# Side-chain replacements in a minibinder against Arabidopsis NADH dehydrogenase 1 beta subcomplex subunit 7

A phenylalanine at the head of a loop rich in aromatic residues marked the site studied on NADH dehydrogenase [ubiquinone] 1 beta subcomplex subunit 7 from Arabidopsis thaliana. Beside this loop lay a helical surface of mixed hydrophobic and charged residues. All structures and binding outcomes described here were computed, and none came from an experiment.

Target sequence: MEVPGSSKKMIATQEEMSAAKIALGSRDMCAHLLIPLNKCRQAEFYLPWKCEDERHVYEKCEYELVMERMLAMKKIREEEALAKQNKLQGNAAVPLIPKTANA

Starting minibinder, 90 residues: MKYYALSRKALDRLQSQLDSYEKKVTEEMPFLPAAGIIFSLIDEIRELVKELKKEPSKQSTLSKAWQANKKFRDYDRILGKQNYFYKVNQ

The predicted pose of the binder on its target:
């Protein structure tokens, strides 16, 4: 999956993600960091205080993706609002047939 | 035998961290979609911890606890994403 305007790119291949049994919803630009996190957690009984370094690296990557997506959506909404404003201003243009055509 | 028994200290620590996590979610983000699933998982893990304190080496219980902890980690990540999305849209 590619995020428009994101500086991140896919690093993990589909083969790597499939072999590591990464859920389809987690196959994003950060999946290459989820693989070692999951491997650590499987070895550590998924205990919440284990694998902190792997967790922090993965969560930072995911936070950055979310922030980039939110900023991109905000920009799109602002562009749509401007386009709608321009359309309404254009629709209020003076009619081609003037009201004062009576003589 | 596939799973090593968790020590009493590890079981107590797990229970304490789940209690702290539940309090945090309840106070800060109880309305997020993943919160209800997480509360249910915490209750499931509590029951499995009680069983493991009675029978620490029981493989069926250890397997269920391992799977429940895995699922809890998955939903913790989902809740984190929901919380970030909620905060940036305030």
């Amino acid at each position: 999956m590619e995020v428009p305007g994101s500086s991140k790119k896919m690093i993990a291949t589909q083969e790597e993600m499939s072999a590591a049994k990464i859920a389809l919803g987690s196959r994003d630009m950060c999946a290459h960091l989820l693989i070692p996190l999951n491997k650590c957690r499987q070895a550590e009984f998924y205990l919440p205080w284990k694998c902190e370094d792997e967790r922090h690296v993965y969560e930072k990557c995911e936070y950055e993706l979310v922030m980039e997506r939110m900023l991109a959506m905000k920009k799109i909404r602002e562009e749509e609002a401007l386009a709608k404003q321009n359309k309404l201003q254009g629709n209020a243009a003076v009619p081609l047939i003037p009201k004062t055509a009576n003589a | 035998m596939k799973y090593y028994a968790l020590s009493r200290k590890a079981l107590d620590r797990l229970q304490s961290q789940l209690d702290s996590y539940e309090k945090k979610v309840t106070e800060e983000m109880p309305f997020l979609p993943a919160a209800g699933i997480i509360f249910s998982l915490i209750d499931e893990i509590r029951e499995l911890v009680k069983e493991l304190k009675k029978e620490p080496s029981k493989q069926s219980t250890l397997s269920k606890a391992w799977q429940a902890n895995k699922k809890f980690r998955d939903y913790d990540r989902i809740l984190g994403k929901q919380n970030y999305f909620y905060k940036v849209n305030q």

In the starting model, binder Y3 and L6, in a loop, joined L62, A65 and W66 of helix 3 around target F45. Binder R13, L14 and Q17, on helix 1, covered target W49, while N69, K70 and R73, on helix 3, lay against target Y46. Each step made replacements in the best binder so far, called the reference, and was compared with it.

## 1. R13F/Q17I/W66N/N69W

R13F/Q17I/W66N/N69W seemed to diminish predicted affinity. In the reference, binder R13 and Q17 rested on target W49, and binder W66 and N69 hydrogen-bonded to the target backbone at Q42 and F45, respectively. The variant could not be placed reliably on the target. Disturbing both helices where they met the aromatic loop may have been responsible, but no single replacement could be blamed, and none was kept.

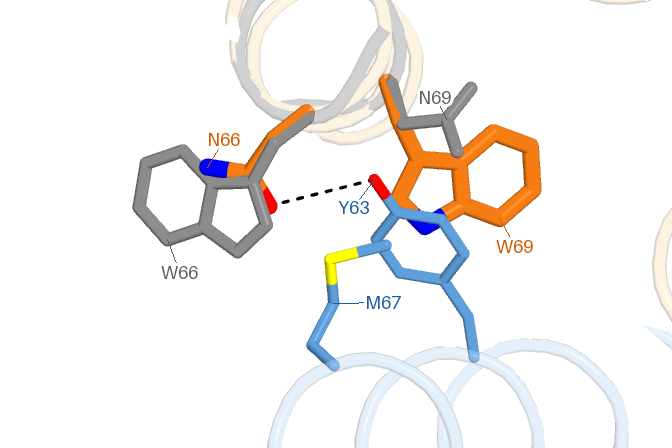
W66N and N69W near target Y63 and M67, with the old binder laid onto the new pose, old side chains in gray, new ones in orange and target residues in blue. Throughout, dashed lines are the polar contacts of just the one model drawn; the text follows the consensus of the predictions, so the two can differ.

## 2. A10F

Given A10F, the binder was predicted to bind the target worse. Binder A10, on helix 1, had only grazed target W49, and with phenylalanine there the model found no dependable binding arrangement. The position may have lacked room for a ring, and alanine was retained.

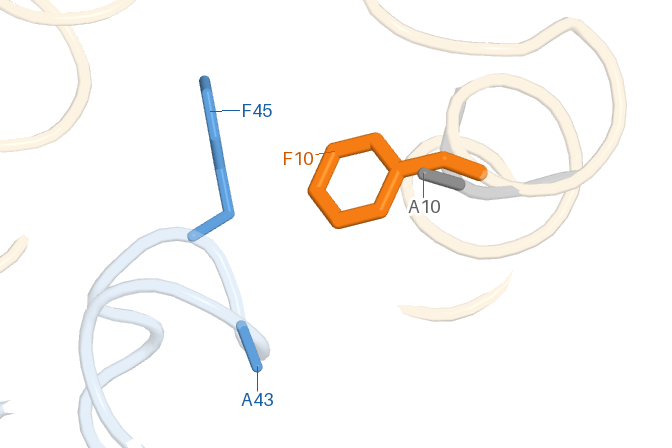
A10F with target A43 and F45, the old binder superimposed on the new pose.

## 3. L6M/Q17W/R73Y/K81Y

L6M/Q17W/R73Y/K81Y rendered the binder neither more nor less potent in predicted binding. Binder M6 stayed on target F45, and binder W17 on target P48 and W49. Tyrosine at binder position 73 removed a positive charge near target R41 and hydrogen-bonded to the target backbone at L47 and P48, while binder Y81 reached target V66. The added contacts brought no net benefit, so the reference stood.

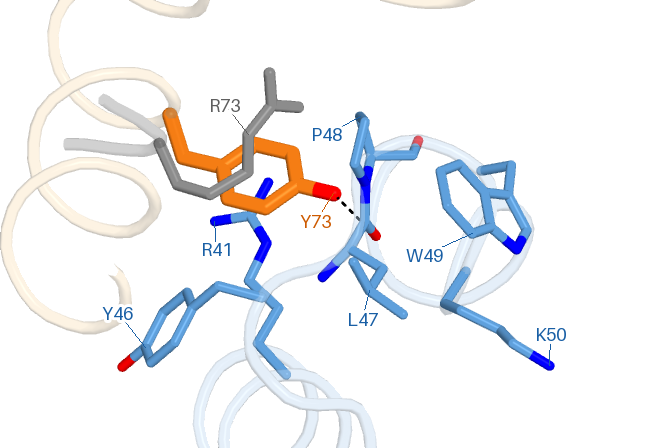
R73Y among target R41, Y46, L47, P48, W49 and K50.

## 4. R73A

Once R73A was introduced, the modelled interaction strengthened greatly. Binder R73, on helix 3, had touched target Y46 and P48 but held its positive charge close to that of target R41. Alanine kept only the contact with Y46, and farther along the helix binder Y84 settled against target V66.

Relief of charge repulsion was a likely cause. Tyrosine had also removed the charge in step 3 without a gain, albeit alongside other replacements, so small size may have mattered too. The variant became the reference.

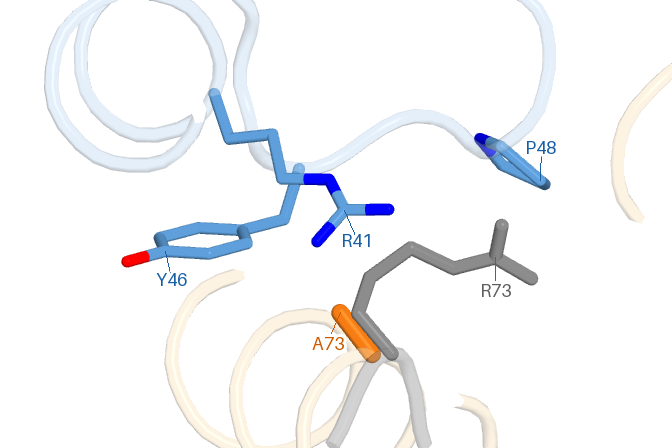
R73A beside target R41, Y46 and P48.

## 5. W66R

Against the reference, the W66R variant was predicted to bind more weakly. Arginine at this helix 3 position preserved the tryptophan's hydrogen bond to the target Q42 backbone and its contacts with target Q42, F45 and Y46, so the local contacts did not explain the loss. Shifts elsewhere may have contributed: binder A73 left target Y46, and binder R77 lost its hydrogen bond to target S26 and approached the like-charged target R41. The reference was unchanged.

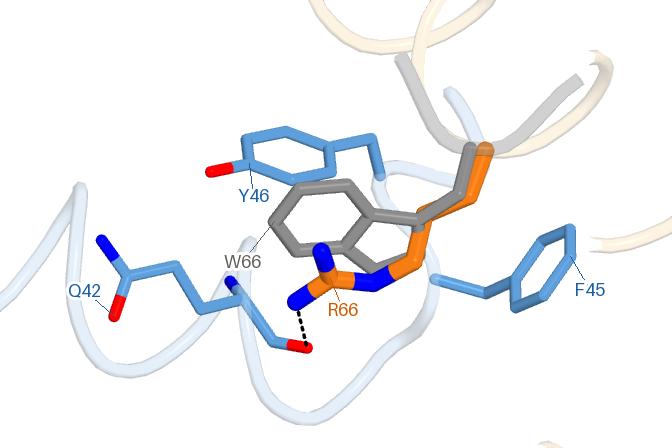
W66R with target Q42, F45 and Y46.

## 6. Q17W/W66R/N69L/F85E

The Q17W/W66R/N69L/F85E change seemed to help predicted binding slightly. Binder W17 covered target P48 as well as W49, where glutamine had met only W49. Binder L69 exchanged the asparagine's hydrogen bond to the target backbone for nonpolar contact with target F45 and Y46. Binder R66 kept the hydrogen bond to target Q42, and binder position 85 made no lasting contact before or after.

Because W66R alone had been unfavorable, better hydrophobic coverage of the loop by W17 or L69 plausibly offset it, although neither was tested alone. All four replacements passed into the new reference.

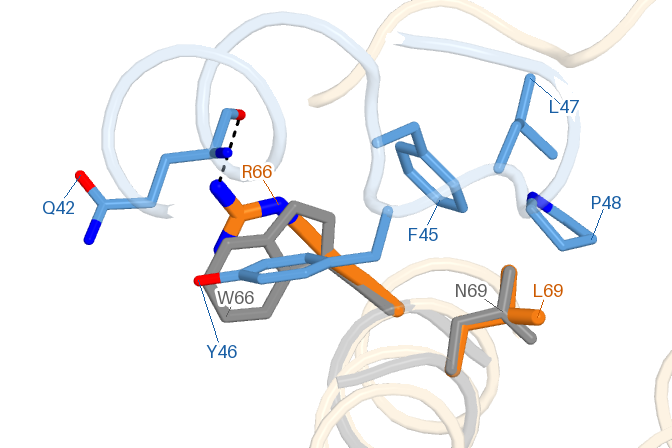
W66R and N69L with target Q42, F45, Y46, L47 and P48.

## 7. Y3V/L14H

Y3V/L14H appeared to lower computed affinity. Binder Y3 had leaned on target F45 from the N-terminal loop, whereas valine made no stable contact, and binder Y4 met F45 instead. Binder H14 still touched target P48 and W49, but set a more polar ring against these nonpolar side chains. Either replacement could have accounted for the decline, and both were dropped.

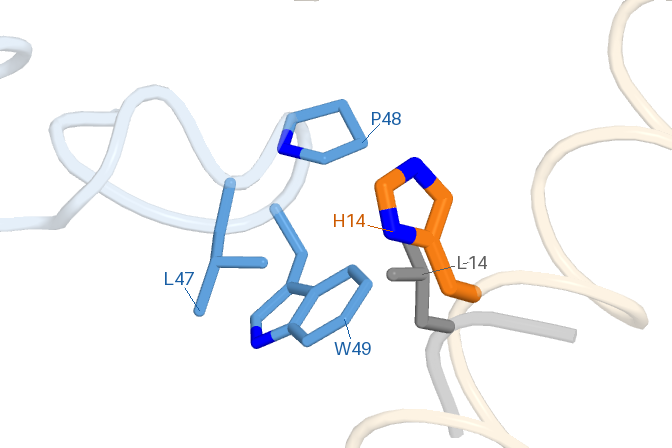
L14H beside target L47, P48 and W49.

## 8. L69I

With L69I, the binder was expected to bind slightly worse. Isoleucine kept the leucine's contacts with target F45 and Y46 and added target L47. However, binder A73 lost touch with target R41, and the positive charge of binder R77 moved near that arginine. The beta-branched side chain may have seated helix 3 a little differently. Leucine was retained.

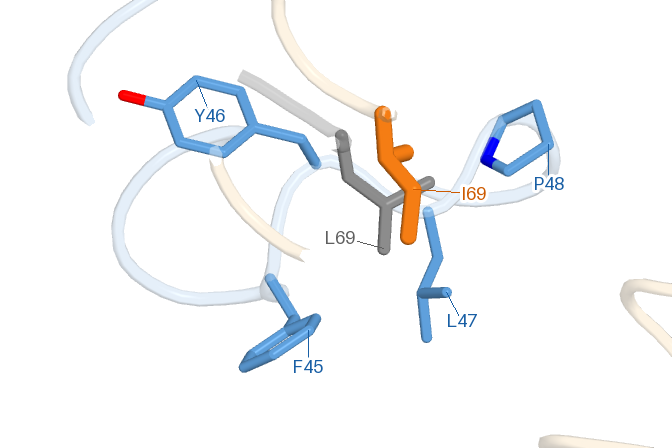
L69I with target F45, Y46, L47 and P48.

## 9. R13K/L69R/A73H/R77I

R13K/L69R/A73H/R77I made the binder less potent in predicted binding. Binder K13 and I77 remained on target W49 and Y58, respectively, though the hydrogen bond to target S26 disappeared. Binder R69 hydrogen-bonded to the target F45 backbone and binder H73 to target R41, while binder D74 and D76 formed salt bridges with target R41 and R55.

At the same time, binder Y3, L6 and L62 all came away from target F45. The new polar contacts apparently did not make up for uncovering that ring, and the variant was set aside.

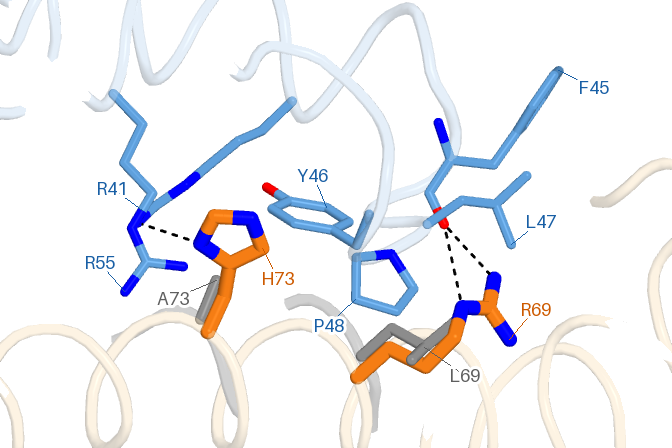
L69R and A73H with target R41, F45, Y46, L47, P48 and R55.

## 10. R66Y

After R66Y was introduced, the modelled interaction persisted at about the same strength. Like arginine, tyrosine lay against target F45 and Y46, but it lacked the hydrogen bond to the target Q42 backbone. Binder A65 regained contact with target F45. The hydrogen bond thus appeared dispensable or easily compensated, and the reference kept R66.

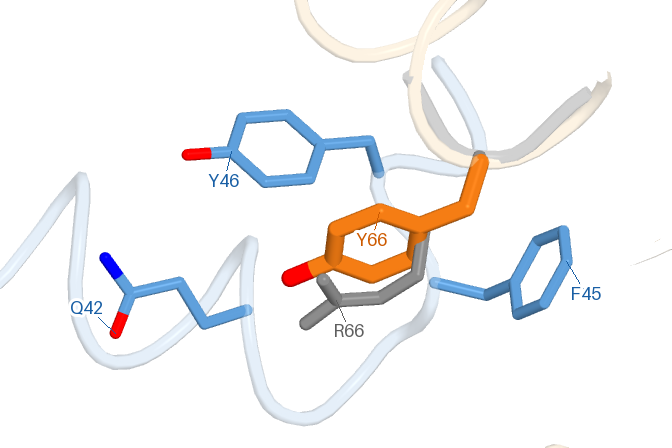
R66Y beside target Q42, F45 and Y46.

## 11. R13Q/R66I/R77I/V88Q

The R13Q/R66I/R77I/V88Q variant and the reference were predicted to bind about equally. Binder Q13 stayed on target W49, and binder I66 touched only target F45. Binder I77 gave up the hydrogen bond to target S26 and contacted target Y58 and E59, while binder Q88 met target M67 as well as M70.

As in step 9, which also included R77I, binder Y3, L6 and L62 left target F45. Here binder Y4 moved onto the ring, perhaps cushioning the loss. Nothing was carried forward.

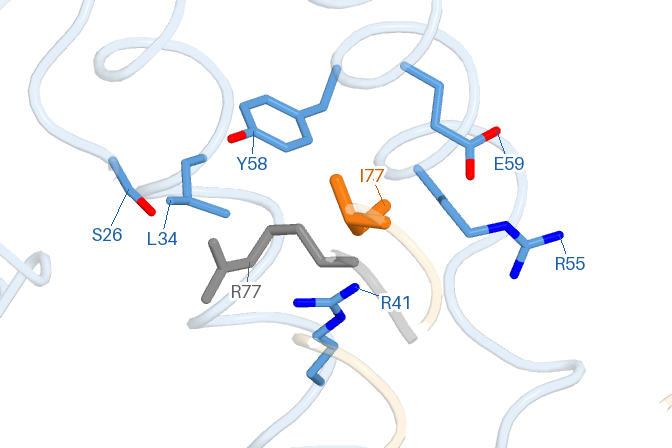
R77I among target S26, L34, R41, R55, Y58 and E59.

## 12. R66S/R77L

The R66S/R77L change seemed to help predicted binding. Binder R77, on helix 3, had hydrogen-bonded to target S26 and rested on target Y58. Leucine instead nestled among target L37, R41, Y58 and E59. Binder S66 retained only the contact with target F45, which binder A65 also reached. Farther along, the binder G80 backbone hydrogen-bonded to target Y63, and binder K81 met target V66.

Leucine plausibly suited the nonpolar parts of this patch while removing another positive charge from the vicinity of target R41, but its effect was not separated from that of serine. The pair entered the new reference.

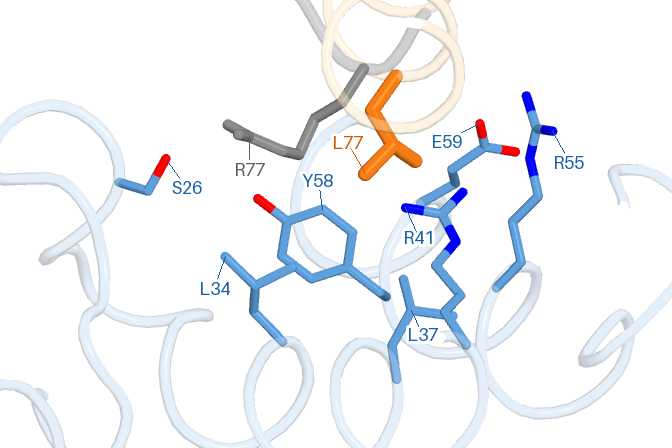
R77L among target S26, L34, L37, R41, R55, Y58 and E59.

## 13. R13Y/A65W/D76R/G80W

R13Y/A65W/D76R/G80W seemed to diminish predicted affinity sharply. Binder Y13 remained on target W49. Binder R76, at a previously unengaged position, bonded to the target P48 backbone and formed a salt bridge with target E52, but also approached the like-charged target R55. Binder W80 spread over target E59, E62 and Y63 without the glycine's backbone hydrogen bond.

Binder W65 lost the alanine's contact with target F45, and binder L6, S66 and L69 left that ring too. Bulky side chains at formerly small positions may have displaced helix 3, though the individual effects were unresolved. None was kept.

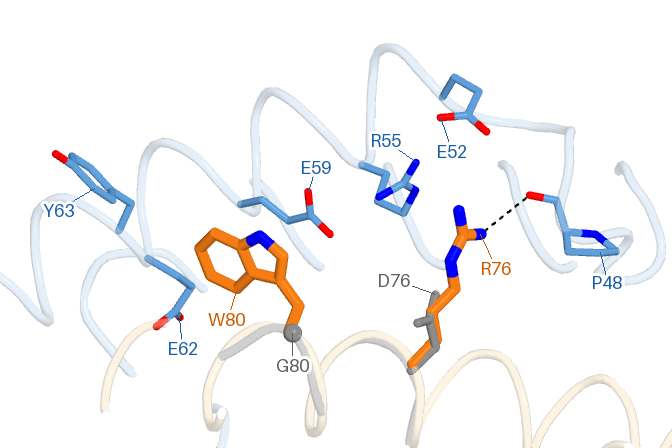
G80W and D76R with target P48, E52, R55, E59, E62 and Y63.

## 14. R13V/L62M

Given R13V/L62M, the binder was expected to bind the target much as before. Binder V13 took over the contact with target W49, and binder M62 that with target F45, while binder V88 slipped off target M70. Both positions apparently accepted another side chain offering nonpolar surface to an aromatic ring. The reference was retained.

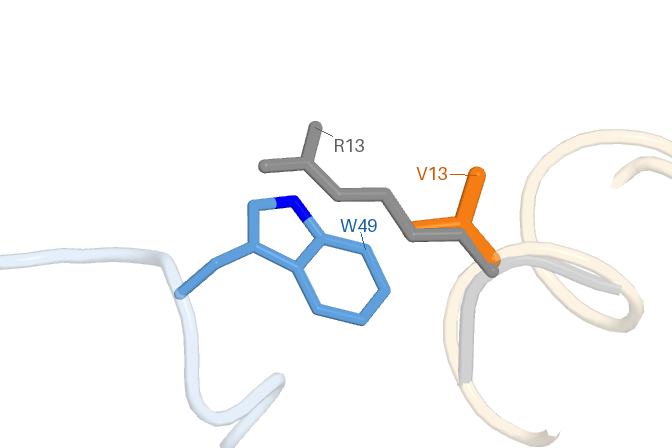
R13V beside target W49.

## The final design and the preferences of the site

The best design overall came from step 12. It differed from the start by Q17W/W66S/N69L/R73A/R77L and was predicted to bind far better, with a confidently modelled interface.

Final sequence: MKYYALSRKALDRLQSWLDSYEKKVTEEMPFLPAAGIIFSLIDEIRELVKELKKEPSKQSTLSKASQALKKFADYDLILGKQNYEYKVNQ

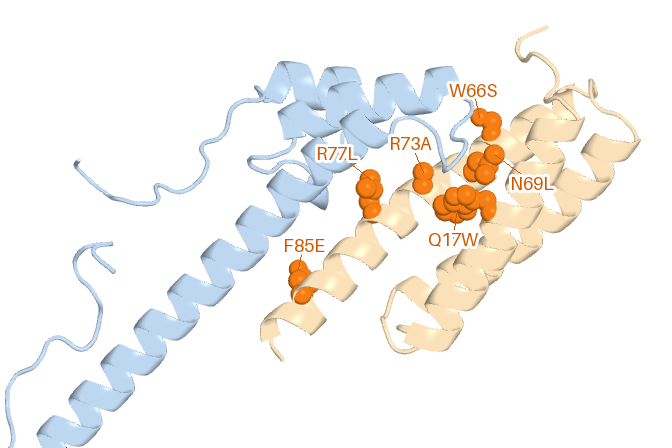
The whole final complex, with the target in pale blue, the binder in pale orange and side chains differing from the start as orange spheres.

The predictions favored a largely nonpolar enclosure of the target's aromatic loop. Binder Y3, L6, L62, A65, S66 and L69 surrounded target F45, and binder L14 and W17 covered target P48 and W49. Leucine was slightly preferred to isoleucine at binder position 69. Binder positions 13 and 66 accepted varied side chains, although arginine at 66 fared worse than tryptophan in a direct comparison.

Along the target's helices, the clearest preference was for a small, uncharged residue at binder position 73, next to target R41. The best design also placed binder L77 against target L37 and Y58, kept binder G80 beside target Y63, and laid binder Y84 and V88 along target V66, M67 and M70.

The predictions argued against positive charge near target R41 and a bulky ring at binder position 10. Less directly, from combined replacements, they disfavored large side chains at binder positions 65 and 80, and polar contacts gained at the cost of uncovering target F45.